A nanobody against a helix and strand of the beta sliding clamp

A phenylalanine lies on a strand of the gammaproteobacterial beta sliding clamp, beside a helix rich in charged side chains. That patch was the site for a 114-residue nanobody. All structures and binding outcomes here were computed, and none came from an assay.

Target sequence: MMKFSISREALLRPLTLVAGVVERRQTLPVLSNVLIQVEGDQVSLTGTDLEVELIGRTVASQVDQAGAATVPARKLMDICKSLPDQSDIQLAVEEGRAVLRSGRSRFTLSTLPVAEFPNIEDADGS

Starting nanobody: QVQLVETGGGLVQPGGSLRLSCTASGFTIRDYAMTWYRQAPGKQRELVAVIFHDGEETNYTDSVRGRFTISRDNTKNMVYLQMNSLKPEDTAVYYCNVSGSSSWGQGTQVTVSS

Here is the predicted structure of the unmutated complex.
């Protein structure tokens, strides 16, 4: 459904910004996930704890399919930190799971439905 | 001070097995993803296996999937890499680390040779 390529650094910067909210108290499973949205070449990462919403934005190097998904934020960040500097990352959502590929490494992450991700309407980027 | 000590390497024939151990001190591994890396001569260090903080999920680079098993013992503050069906291309110095750390131990040499 969603498929794009991005550099490790381009992904890790916005991910690090939103991780502070996601790493807090987790009362609902989806709040441990970051929402990733791809539109055109723009990639948005959103994290929330229902009181605060943080959005980080970056640019994909290639978009094969636009879309949205939620992925475990802590695990995604740990994977990115584990990869070599300047690694290229491909992220693809396939039938309820996300597959991250970089070089000879392949990681599978569980996803949760985008519809379960809370939509906190505020002035964050309007 | 944070230290990671890798042990268990050695010389082994193709098809053999080794178990690597990583002892962490100066922090508790319980809340961190732990990763095994390897570096062959003249190559960049590459990721081999990750075990996440919850202990229930693991991931492996494709070349070792099905042959290597990463595990952790949070009470002993240790991480393990069981290496089965070893091949010459697995020859490298093996390191463990927490994801994102720039601080490395000495590693443990694994040599697979007939």
């Amino acid at each position: 459904m969603m498929k794009f390529s991005i550099s490790r650094e381009a992904l890790l910067r916005p991910l690090t910004l939103v991780a502070g909210v996601v790493e807090r108290r987790q009362t609902l499973p989806v709040l441990s996930n970051v929402l990733i949205q791809v539109e055109g070449d723009q990639v948005s990462l959103t994290g929330t704890d229902l009181e605060v919403e943080l959005i980080g934005r970056t640019v994909a190097s290639q978009v094969d399919q636009a879309g949205a998904a939620t992925v475990p934020a802590r695990k995604l960040m740990d994977i990115c930190k584990s990869l070599p500097d300047q690694s290229d990352i491909q992220l693809a959502v396939e039938e309820g799971r996300a597959v991250l590929r970089s070089g000879r490494s392949r990681f599978t992450l569980s996803t949760l439905p985008v519809a379960e991700f809370p939509n906190i309407e505020d002035a964050d980027g309007s | 001070q944070v230290q990671l000590v890798e042990t268990g390497g050695g010389l082994v024939q193709p098809g053999g097995s080794l178990r690597l151990s990583c002892t962490a001190s100066g922090f508790t591994i319980r809340d961190y993803a732990m990763t095994w890396y390897r570096q062959a001569p003249g190559k960049q260090r590459e990721l081999v296996a990750v075990i996440f903080h919850d202990g229930e999920e693991t991931n492996y680079t494709d070349s070792v999937r099905g042959r290597f098993t990463i595990s952790r013992d949070n009470t002993k503050n240790m991480v393990y890499l069981q290496m089965n069906s070893l091949k010459p291309e697995d020859t490298a110095v093996y390191y463990c680390n927490v994801s994102g750390s720039s601080s490395w131990g000495q590693g443990t040499q694994v040599t697979v040779s007939s």

Numbering is sequential along each chain, with no antibody scheme. The phenylalanine is target F107, on the stretch from R104, and the helix carries R74, K75, D78, I79, K81 and S82. The nanobody's CDRs mostly faced the helix, while its framework reached S82 and the R104 stretch. Below, swapped residues are always the binder's, and each step was made on the current lead and compared with it.

The first step paired F52→Y with H53→D in CDR2. F52 had rested against target K75, D78 and I79, and H53 against R74. The pair made for a far worse predicted binder. No reliable pose emerged. A hydroxyl near I79 or an acid near D78 could have been costly, but the two cannot be separated.

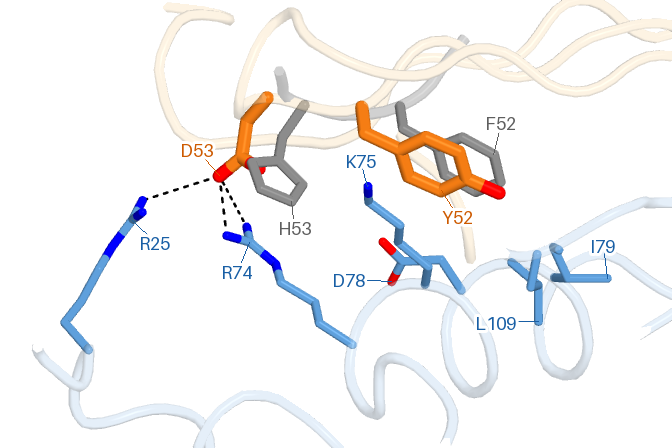
F52→Y and H53→D near target R74, K75, D78 and I79, with old side chains gray, new ones orange and target residues blue. These views use one predicted model apiece and draw its polar contacts as dashes; the text goes by what most predictions agree on, which may be fewer bonds.

Next came D31→T in CDR1 and S99→N in CDR3. The backbone of D31 had hydrogen-bonded to target R74, and S99 had leaned on D78. Under these swaps, modelled binding was far worse. The complex could not be placed with confidence, leaving no contacts to explain the loss.

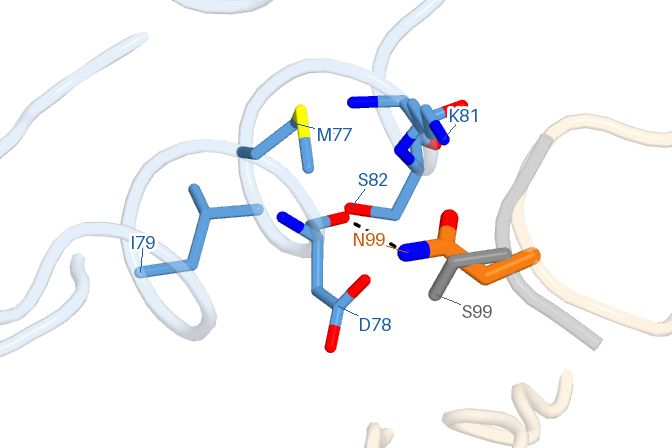
S99→N with target D78, K81 and S82.

Step three combined Y32→R in CDR1 with E57→D in CDR2. Y32 had only grazed target R74, whereas E57 lay along K75 in a salt bridge. This binder was a stronger predicted hit and became the current lead. R32 and D57 kept the same contacts, so the gain has no clear explanation, though a shorter acid may hold the lysine with less flexibility to give up.

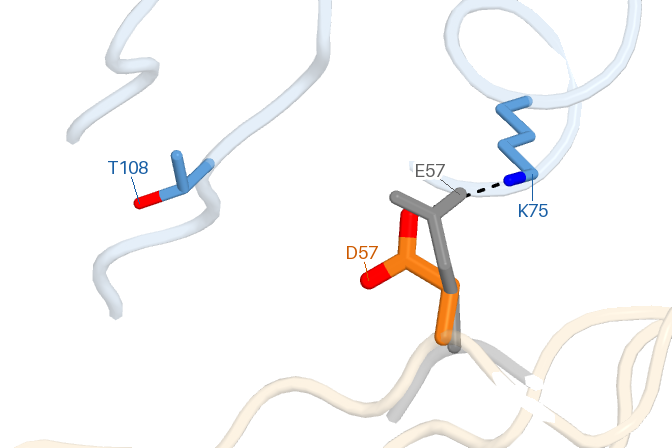
E57→D with target K75 and T108.

D54→E lengthened another CDR2 acid that formed a salt bridge with target K75. The change was predicted to help binding and was carried forward. Yet E54 had no lasting target contact. Binder N59 moved its hydrogen bond from the backbone of T108 to that of R106, and S99 shifted from D78 toward S82. Perhaps the nanobody seated better with D57 left to pair with K75.

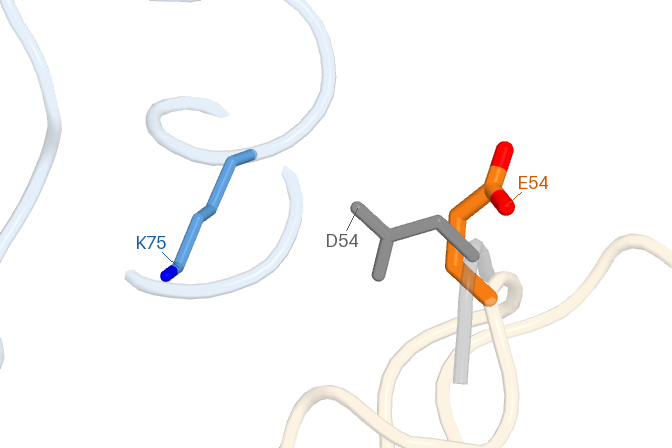
D54→E with target K75.

Step five tested F52→L and S99→Y. In the current lead, F52 touched target K75, D78, I79 and F107, and S99 lay against K81 and S82. The result was expected to be a far looser binder. It had no dependable pose. Leucine may have underfilled the ring's space, or tyrosine crowded the helix end.

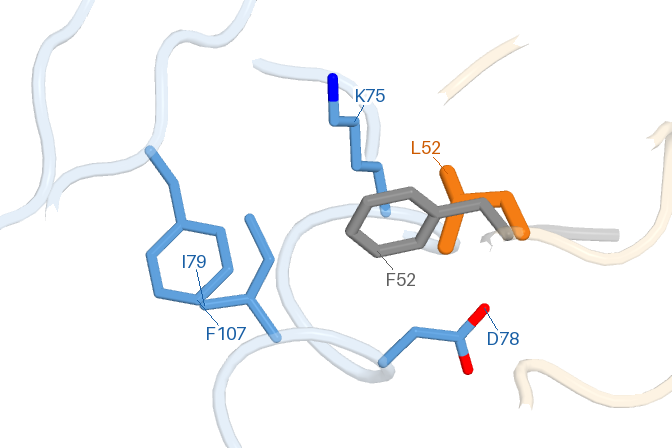
F52→L, laid onto the earlier design's pose, with target K75, D78, I79 and F107.

F52→M then altered that same ring on its own. The swap greatly weakened predicted affinity. Methionine still reached target K75 and D78 but lost I79 and F107, and the backbone hydrogen bond between binder D62 and target R104 disappeared. A flexible chain apparently could not bridge helix and strand as the flat, nonpolar ring did.

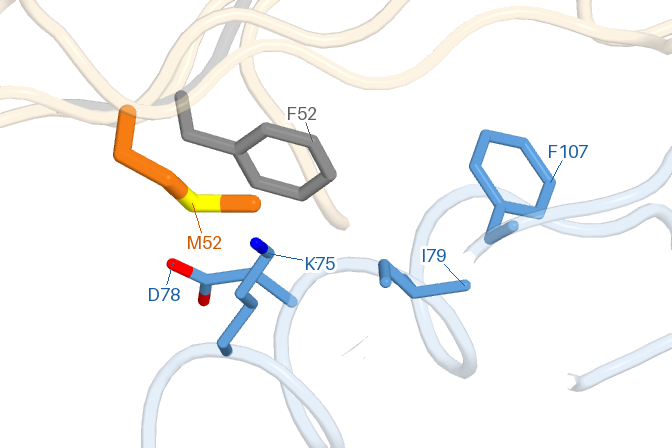
F52→M with target K75, D78, I79 and F107.

Step seven brought D31→Y and H53→E, at positions that both met target R74, through the backbone and by packing respectively. Together they made for a worse binder in the model. Y31 merely brushed target R24, and E53 lay against it with no salt bridge. Giving up R74 may have been the cost.

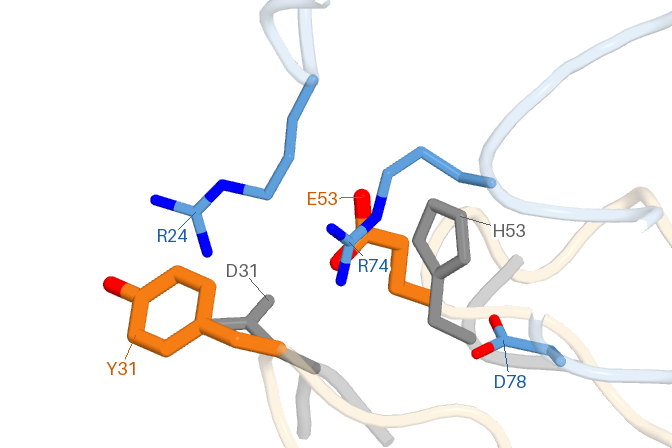
H53→E and D31→Y with target R24, R74 and D78.

The same neighbours of target R74 were next changed by D31→E and H53→Y. Under this pair, computed binding was worse. E31 kept the backbone bond and added a salt bridge to R24, while Y53 packed and hydrogen-bonded with both arginines. The contacts do not account for the decline, although exposed polar pairs often barely repay the water they displace.

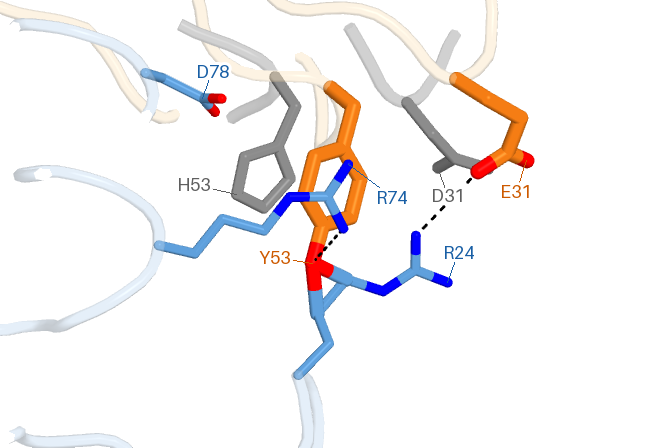
H53→Y and D31→E with target R24, R74 and D78.

In step nine, R32→W replaced a residue that skimmed target R74, and F52→I replaced the ring between the helix and F107. The binder was a far weaker predicted hit. No convincing pose was found. Losing the ring was a likely cause, given the methionine result, but tryptophan may have contributed.

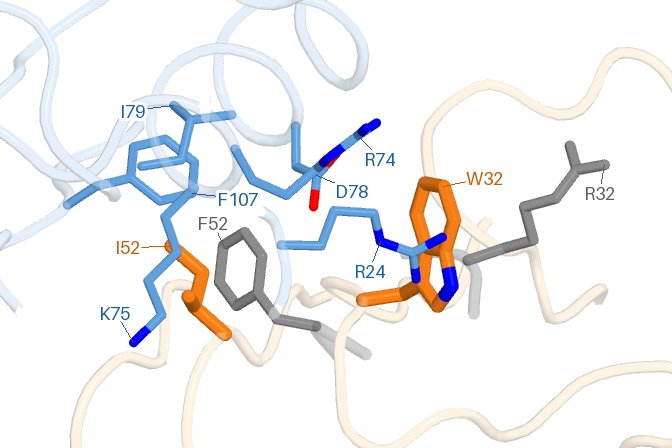
F52→I and R32→W with target R74, K75, D78, I79 and F107.

Then came T35→H in CDR1 and G100→E in CDR3. T35 had lightly touched target S82, and G100 had shared a backbone hydrogen bond with K81. The change hurt modelled binding badly. The pose became uncertain. Both swaps added bulk near the helix end, where room may have been scarce.

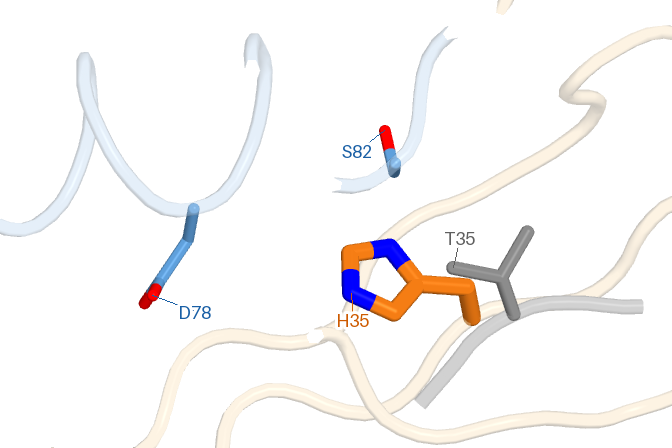
T35→H with target D78 and S82.

Step eleven tried D57→A, at the salt bridge to target K75, and S99→Q, beside K81 and S82. The product was predicted to bind far more loosely. It gave no trustworthy complex. Alanine cannot pair with lysine, a plausible cause, though the longer glutamine could also have interfered.

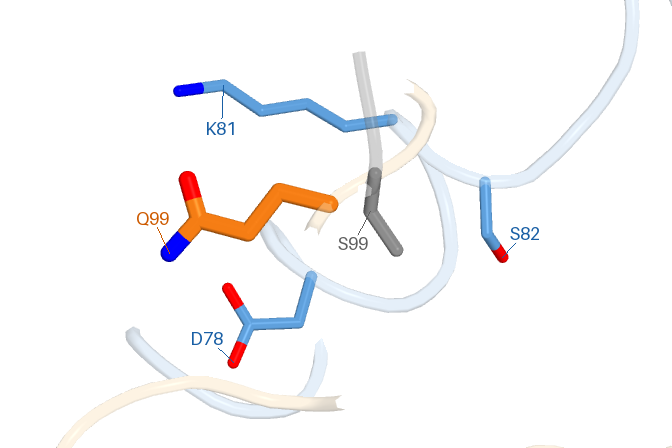
S99→Q with target D78, K81 and S82.

D31→Y and S99→N were then combined, changing the residue whose backbone held target R74 and the serine against K81 and S82. They weakened computed affinity. Y31 kept the backbone bond, N99 added hydrogen bonds to the backbone of D78 and S82, and binder H53 gained one to R74. These contacts leave the loss unexplained, though every design replacing D31 had fared worse, perhaps because a small acid suits the nearby arginines.

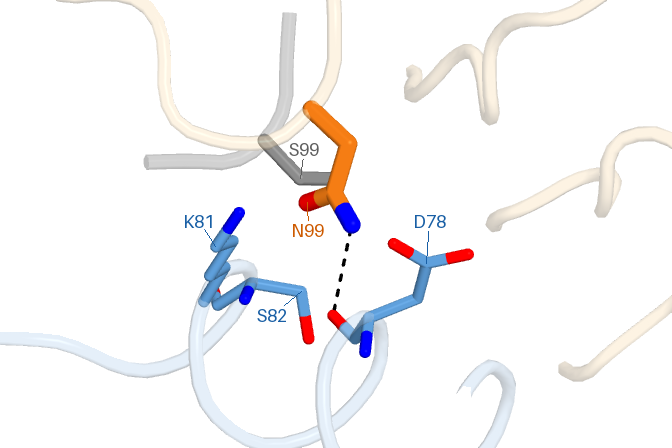
S99→N with target D78, K81 and S82.

Step thirteen joined V50→N in CDR2 with G100→W. V50 had sat against target F107, and G100 had bonded to the K81 backbone. The pair made for a far worse predicted binder. N50 still touched F107, but W100 had no stable contact and binder S99 lost S82. An amide is probably a poor partner for the ring, and tryptophan may have distorted a turn that relied on glycine.

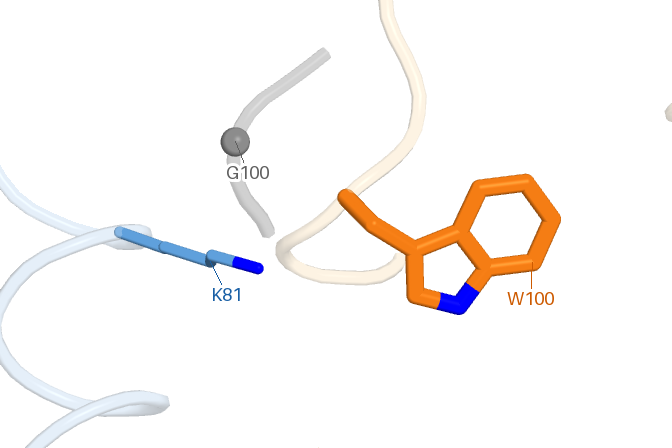
G100→W with target K81.

S99→N was next paired with S102→D, also in CDR3. S99 had rested on target K81 and S82, while S102 had no regular partner. Predicted binding was essentially unaffected, and the current lead stayed. N99 kept the packing and hydrogen-bonded to the D78 backbone, and D102 remained disengaged. Asparagine evidently could fit here, though its extra bond brought no clear net gain.

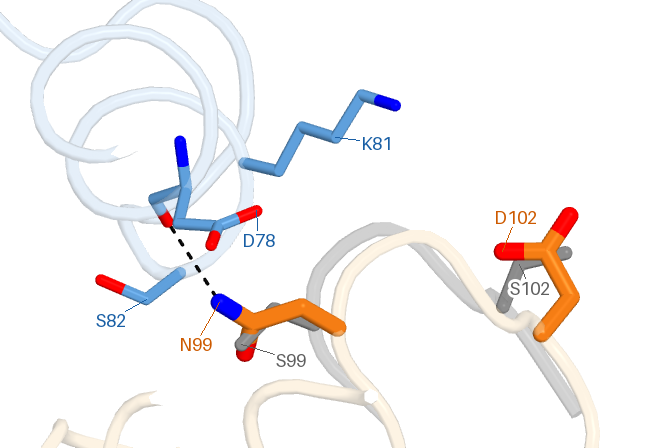
S99→N and S102→D with target D78, K81 and S82.

Step fifteen was D57→T alone, at the acid paired with target K75. This binder was a far weaker hit by prediction. T57 made no sustained contact. Since glutamate and aspartate had both formed the bridge, and alanine had also accompanied a steep fall, the negative charge was probably what mattered.

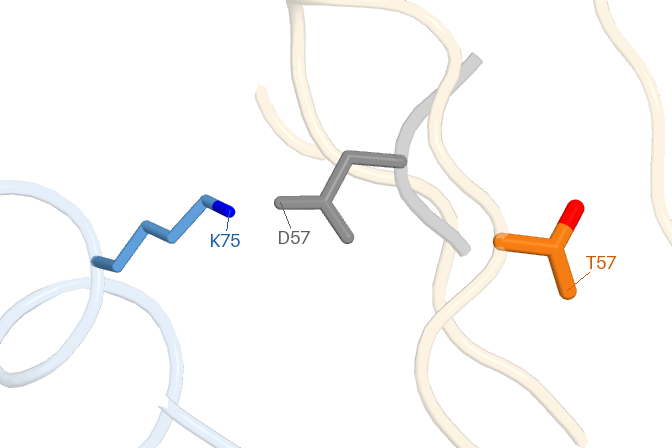
D57→T with target K75.

A33→V in CDR1 came next, with S99→N. A33 had packed against target D78, and S99 against K81 and S82. The change greatly helped predicted binding, and this design became the current lead. V33 stayed on D78 and N99 bonded to its backbone, although binder D31 lost its bond to R74. Valine may have filled spare room against the helix. Earlier N99 designs had not improved, which points toward valine or the combination, but neither swap was tested alone.

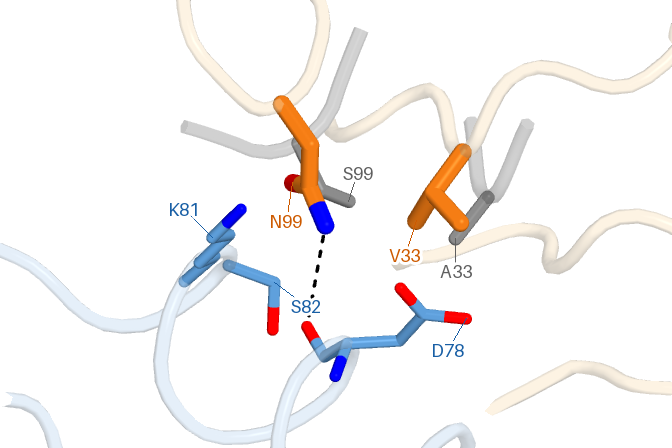
S99→N and A33→V with target D78, K81 and S82.

Step seventeen evaluated V50→Q and N99→G. V50 had touched target F107, and N99 had held the D78 backbone while lying against K81 and S82. The resulting binder was expected to be far looser. Its pose could not be established. Putting a longer, polar residue by F107 and removing the side chain at the helix end could each have been responsible.

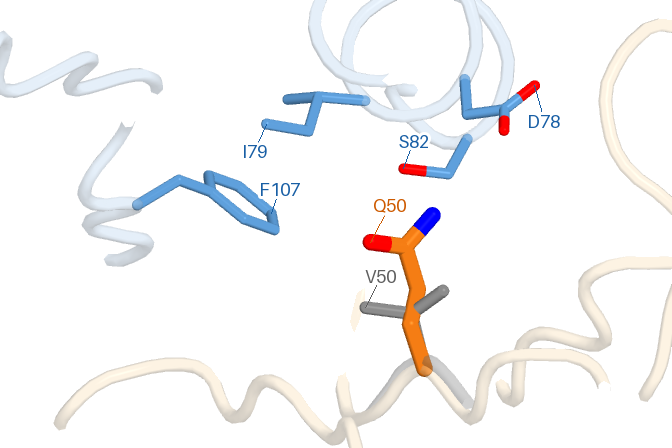
V50→Q, laid onto the earlier design's pose, with target D78, I79, S82 and F107.

The best design overall came from step sixteen and carried Y32→R, A33→V, D54→E, E57→D and S99→N. It was predicted to bind far better than the starting nanobody, with a confidently modelled interface.

Final nanobody: QVQLVETGGGLVQPGGSLRLSCTASGFTIRDRVMTWYRQAPGKQRELVAVIFHEGEDTNYTDSVRGRFTISRDNTKNMVYLQMNSLKPEDTAVYYCNVNGSSSWGQGTQVTVSS

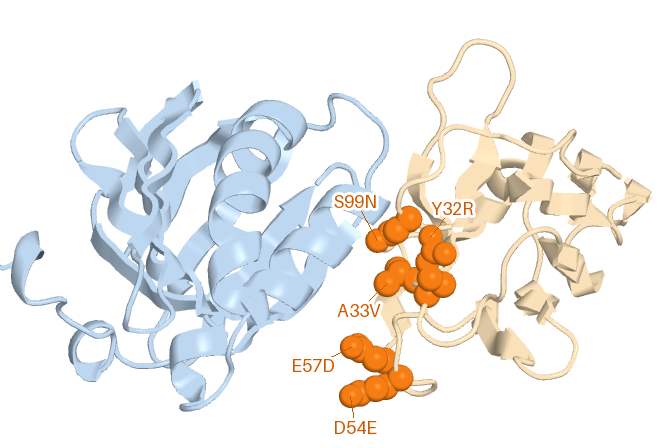
The whole final complex, with the target pale blue, the binder pale orange and side chains that differ from the start as orange spheres.

For this target, the predictions favor phenylalanine at binder position 52, spanning the helix and F107, and an acid at 57 to meet K75. Single swaps support both. At 54 they favor glutamate over aspartate, even without a salt bridge. Evidence from paired swaps favors a small nonpolar valine at 33 against D78 and at 50 against F107, asparagine or serine at 99 by K81 and S82, and keeping D31, H53 and G100. The framework contacts went untested, but the best model retained binder Y37 and L47 on S82, E46 paired with R104, and T61 and D62 along the R104 backbone.

The predictions argue against losing the ring at 52 or the charge at 57 and, less firmly, against polar residues at 50 or bulk at 35, 99 and 100. Extra polar contacts toward target R24 brought no predicted benefit, so a close fit to the helix and F107 looks the better aim.